Mutations in a nanobody directed at a Kribbella FR47-like protein

The target was an FR47-like protein from Kribbella.

Target sequence: MIVWAAHGFGPGIRAWYEGDAVAVASPDVSKHDRLAVIGPVDDAVRLTADVLAEVGPSYRPFGDEALIRELAERVPGLGFSAAFGWMDSDTLPDLTTTAAWLDDESGLEELLAAASPSSYAWPGHPGVRRWAAVTGEHGELLSIAADAWSAPEVGFLAGVATHPVARGKGLSRQVCGFVTAELVKRHGRVGLMVNGDNTPAIKVYERLGYTYRRVAAASVRSWSPGGLHGERRA

Starting nanobody sequence: EVQLVESGGGLVQPGGSLTLSCAASGFTIRNILAAWYRQAPGKKRELVAGVVNKLLIHYMDSVKGRFTISRDNAKNSVYLQMNSLRAEDTAVYYCAAQNRRSFTFDYWGQGTLVTVSS

All structures and effects on binding were computed rather than measured, and may be mistaken.

The first step, Asn31Met in the nanobody's CDR1, was predicted to weaken binding. The backbone of Asn31 had formed a hydrogen bond to target Tyr17, whereas the variant could not be placed on the target with confidence. Methionine offers the same backbone groups, so its longer side chain may have been hard to accommodate.

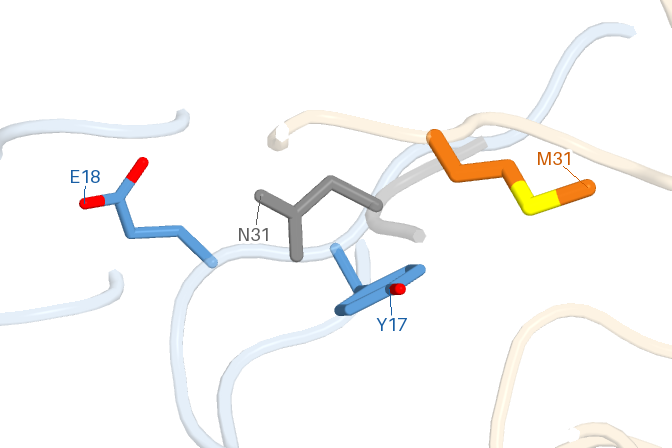
Asn31Met beside target Tyr17 and Glu18, with the old side chain in gray, the new one in orange and target residues in blue. Throughout, dashed lines are the polar contacts of just the one model drawn; the description keeps to bonds found in a majority of the models.

Asn53Tyr, in CDR2, was inferior by the score to the starting design, which remained the incumbent. Asn53 had only grazed target Tyr17 and Val22, and no reliable binding geometry emerged with tyrosine. A large, rigid ring was perhaps too much for the space.

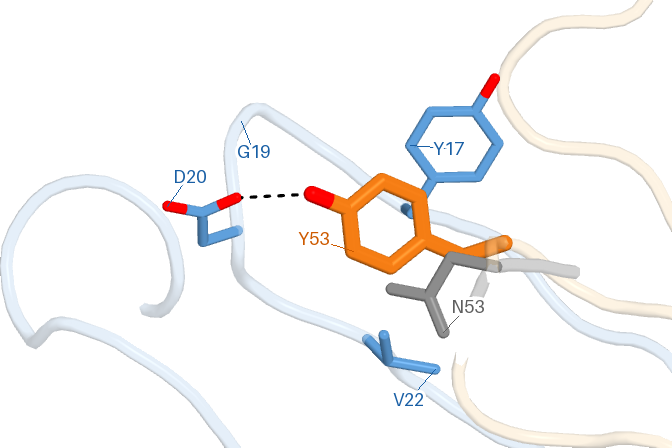
Asn53Tyr with target Tyr17, Gly19, Asp20 and Val22.

At the same position, Asn53Ile was predicted to be neutral. Isoleucine settled against target Tyr17 and Val22, as suits a compact hydrophobic side chain, and binder Gln98 gained a hydrogen bond to the backbone of target Ala15. These contacts brought no clear advantage, and the mutation was not kept.

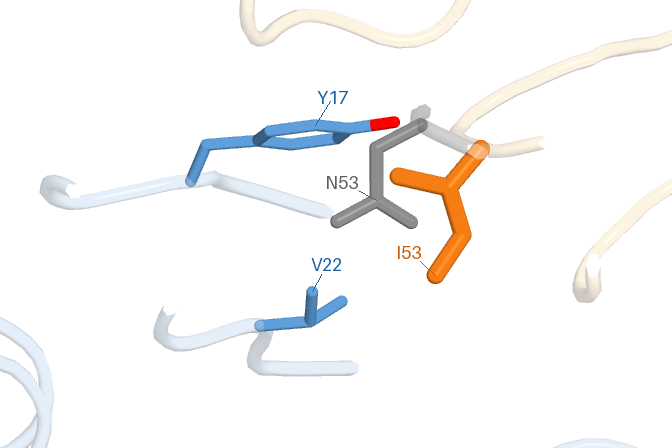
Asn53Ile with target Tyr17 and Val22.

Asn31Phe/Ile57His, spanning CDR1 and CDR2, gave lower predicted affinity. In the incumbent, the Asn31 backbone bonded to target Tyr17 and Ile57 lay at the fringe of target Glu153; the variant yielded no trustworthy complex. Bulk at position 31 may again have been responsible, but the effects of the two mutations could not be separated.

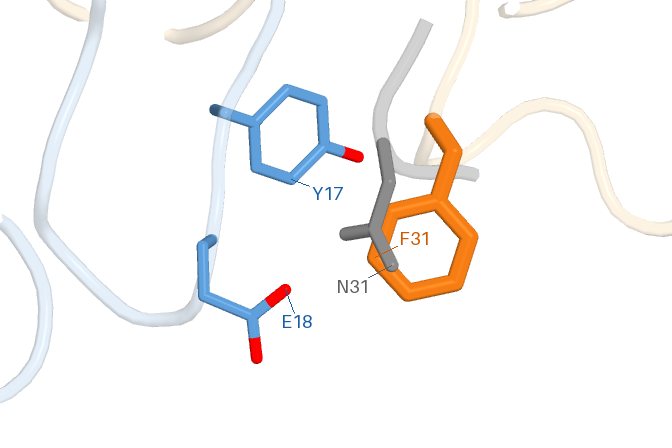
The Asn31Phe mutation with target Tyr17 and Glu18.

Leu56Asp, in CDR2, was predicted to be damaging. The leucine had rested on a hydrophobic patch formed by Val3 and Ala6 of a target helix and Phe9 of the following loop. The variant's placement was uncertain, plausibly because a carboxylate would have to shed water on this patch without finding a polar partner.

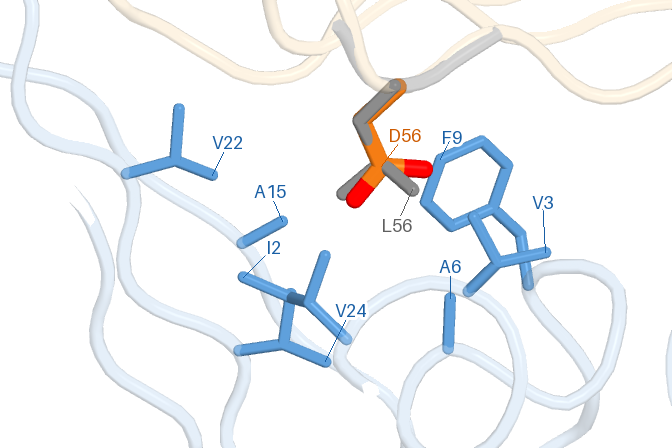
Leu56Asp, laid onto the earlier design's pose, among target residues including Val3, Ala6, Phe9 and Val22.

With Asn31Gly, predicted affinity was far higher, and the variant became the incumbent. Gly31 kept the backbone hydrogen bond to target Tyr17 and added a main-chain pairing with that residue. Binder Leu33 paired likewise with target Ala15, binder Gln98 bonded to the Ala15 backbone, and binder Leu55 gained contact with target Val22. Removing the side chain probably let CDR1 lie closer along the target strand, or adopt a conformation more accessible to glycine.

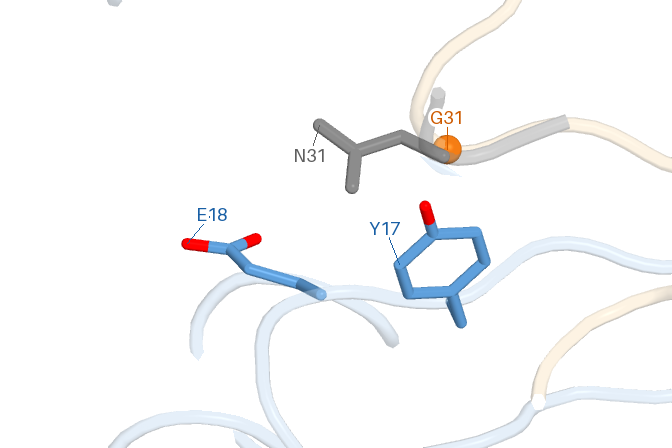
Asn31Gly with target Tyr17 and Glu18.

The next step, Val52Trp/Ser102Asp, was predicted to be strongly deleterious. Val52 in CDR2 had been nestled among target Phe9, Ala15, Trp16 and Tyr17, while the backbone of Ser102 in CDR3 bonded to target Arg14. No dependable model of the new complex was obtained. Crowding by tryptophan at a site fitted to valine was a likely cause, although the aspartate may have contributed.

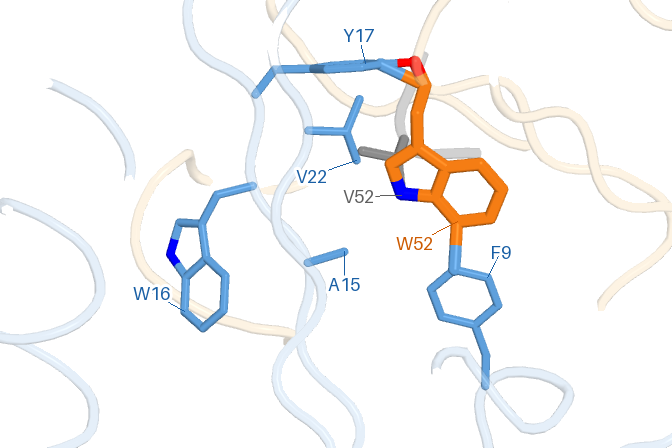
The Val52Trp mutation with target Phe9, Ala15, Trp16, Tyr17 and Val22.

Gly50Ile, in CDR2, was far inferior by the score. Gly50 had made only marginal contact with target Phe9, and the variant had no well-defined position on the target. Because binder Leu33, Leu47, Val52, Leu56 and His58 gathered around that ring, the glycine probably left room for it, which a branched side chain would take away.

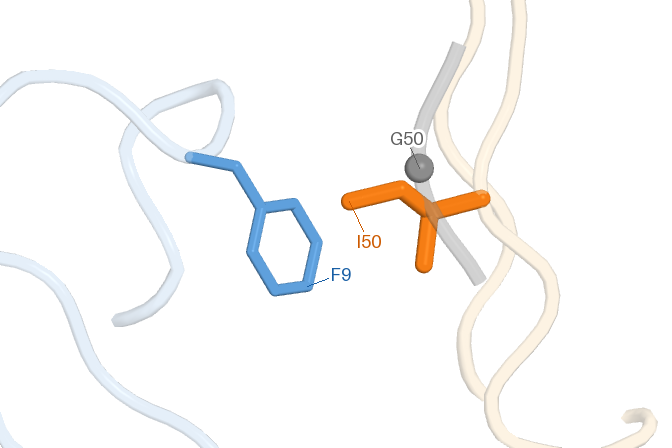
Gly50Ile with target Phe9.

In CDR3, Phe103Gly/Thr104Trp was predicted to be advantageous and was carried forward. Phe103 had lain against target Arg14 and Val55, and Thr104 had lacked a steady partner. Afterwards Gly103 merely brushed target Arg14 and Trp16, while Trp104 lay against target Gly12 and Arg14. Binder Arg71 gained contact with target Tyr17, and the backbone of binder Arg100 bonded to target Trp16. In exchange, binder Leu33 lost its pairing with target Ala15, and binder Val52 its contacts with target Ala15 and Trp16. Moving the aromatic group along a more flexible loop may have improved the fit, but neither mutation could be credited alone.

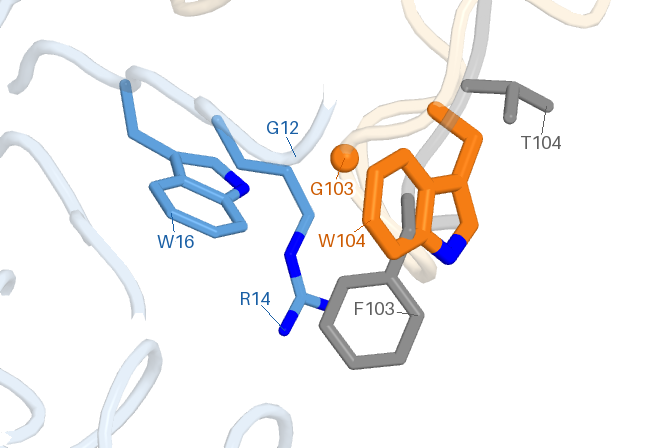
Phe103Gly/Thr104Trp with target Gly12, Arg14 and Trp16, the old binder laid onto the new pose.

Asn99Gly, also in CDR3, was predicted to strengthen binding and joined the incumbent. Neither residue at this position touched the target consistently, so the effect was presumably indirect, through the shape of the loop. Binder Leu33 regained its main-chain pairing with target Ala15, and both it and binder Val52 packed against that alanine. Meanwhile the backbones of binder Arg100 and Ser102 gave up their bonds to target Trp16 and Arg14, respectively, and binder Trp104 left target Gly12.

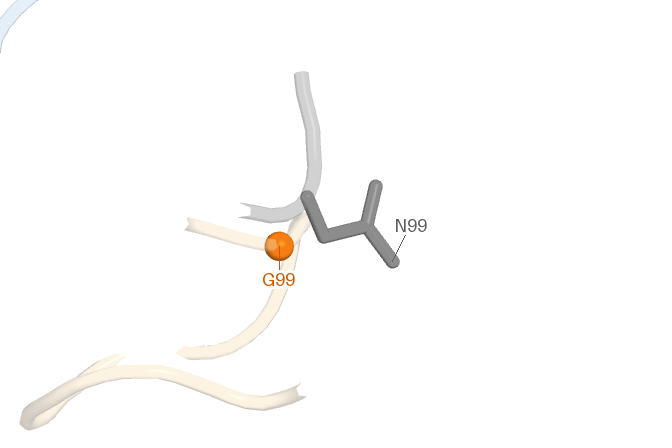
Asn99Gly, with no target residue near enough to be drawn.

Asn53Ser/Lys54Thr, in CDR2, was predicted to be tolerated, with no gain to displace the incumbent. Ser53 still touched target Tyr17 but lacked the asparagine's hydrogen bond to the backbone of target Gly19, and Thr54 did not replace the lysine's salt bridge to target Asp20. Binder Leu55 also lost contact with Asp20 and binder Arg71 its hydrogen bond to Tyr17, while binder His58 reached target Pro152. The lost polar contacts may have been worth little, as often happens where water competes for them.

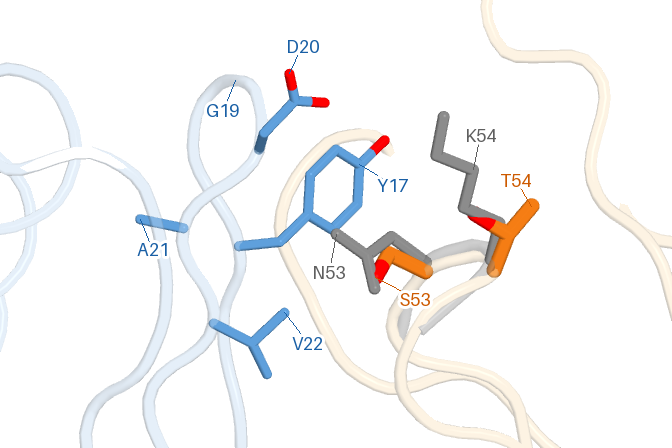
Asn53Ser/Lys54Thr with target Tyr17, Gly19, Asp20, Ala21 and Val22.

For Gln98Leu, in CDR3, predicted affinity was much lower. Glutamine had stretched across target Arg14 and Trp16 and hydrogen-bonded to the backbone of target Ala15; leucine simply leaned on Ala15. Binder Gly31 lost a hydrogen bond to target Tyr17, and binder Asn53 and Leu55 lost their links to target Gly19 and Asp20. Renewed packing of binder Trp104 on target Gly12 and Arg14 did not compensate. The amide appeared to help hold the strand in place by satisfying a backbone polar group, which a hydrocarbon side chain cannot do.

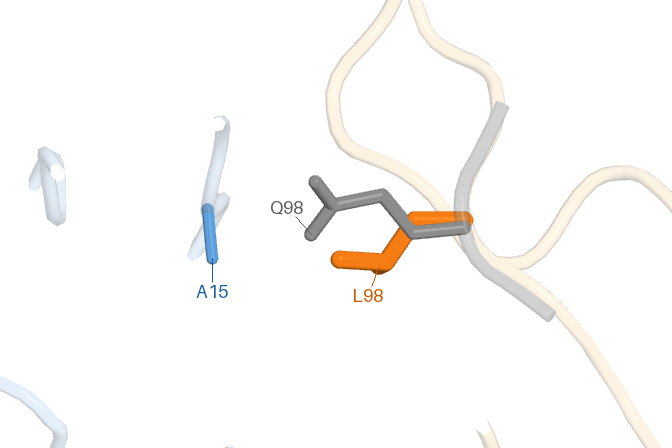
Gln98Leu with target Ala15, the old binder laid onto the new pose.

The reversion Gly31Asn was predicted to be deleterious. Asparagine retained the main-chain pairing with target Tyr17 and bonded to its backbone through the side chain, and the backbone of binder Arg100 gained a bond to target Arg14. However, binder Asn53 and Arg71 lost their hydrogen bonds to target Gly19 and Tyr17, and binder Leu55 drew away from target Asp20. A side chain here seemed to disturb the surrounding interface even when it found a partner of its own.

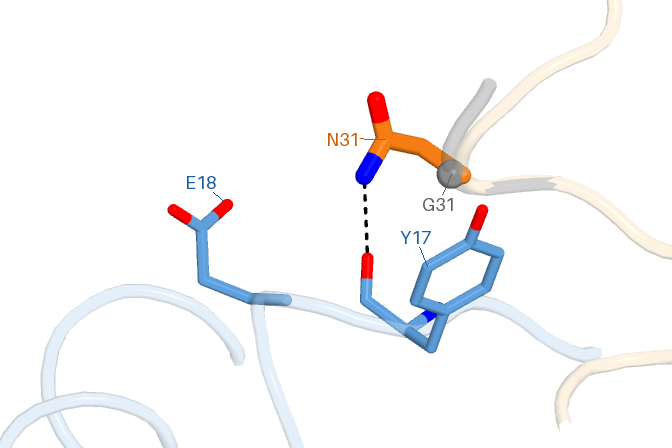
Gly31Asn with target Tyr17 and Glu18.

Arg101Lys, in CDR3, left predicted affinity essentially unchanged and was not adopted. Arginine had skimmed target Arg14 and Glu54, and lysine skimmed only Arg14. Exchanging one positive side chain for another probably mattered little at so peripheral a position.

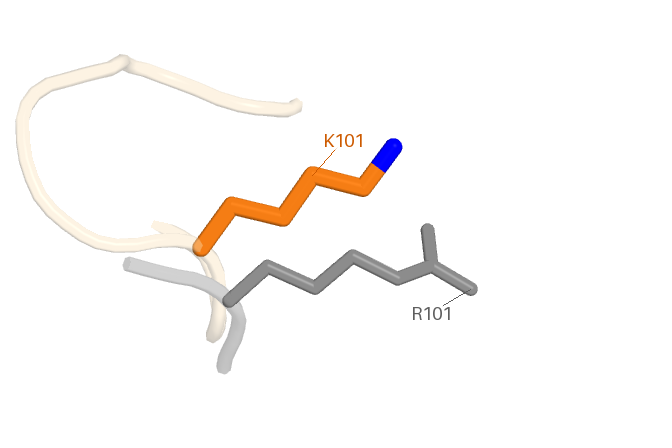
Arg101Lys, with no target residue close enough to be shown.

The best design overall carried Asn31Gly/Asn99Gly/Phe103Gly/Thr104Trp. It was far superior to the start by the score, and its interface was modelled with confidence.

Final sequence: EVQLVESGGGLVQPGGSLTLSCAASGFTIRGILAAWYRQAPGKKRELVAGVVNKLLIHYMDSVKGRFTISRDNAKNSVYLQMNSLRAEDTAVYYCAAQGRRSGWFDYWGQGTLVTVSS

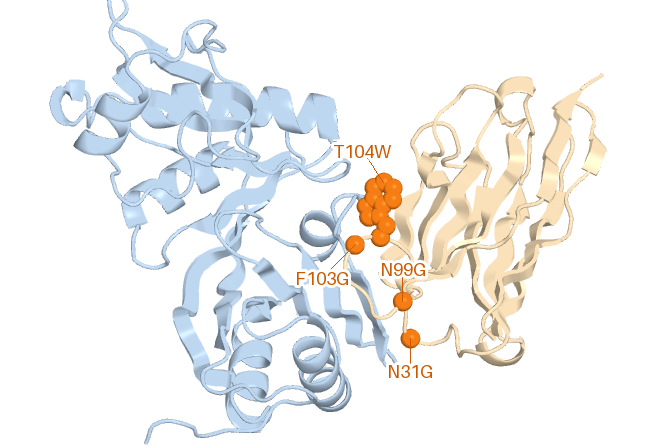
The whole final complex, with the target in pale blue, the binder in pale orange and the side chains that differ from the start as orange spheres.

The predictions favored a binder that paired with the target strand from Arg14 to Tyr17 and enclosed target Phe9. Along the strand, this meant glycine at binder position 31, the backbone of binder Leu33 against target Ala15, and a hydrogen-bonding glutamine at 98, with framework Arg71 and Asn73 also bonding to target Tyr17. Around Phe9 and the neighboring nonpolar surface, it meant aliphatic side chains at binder positions 33, 47, 52, 55 and 56, flanked by His58, with glycine leaving room at 50; of these, only 50 and 56 were varied alone. In CDR3, glycine at 99 and the Gly103/Trp104 pair were preferred, the tryptophan finally resting on target Pro11. Binder positions 53, 54 and 101 accepted modest substitutions. The predictions argued against bulk at 31 and 50, and probably at 52, as well as tyrosine at 53, a negative charge at 56 and a nonpolar replacement for the amide at 98.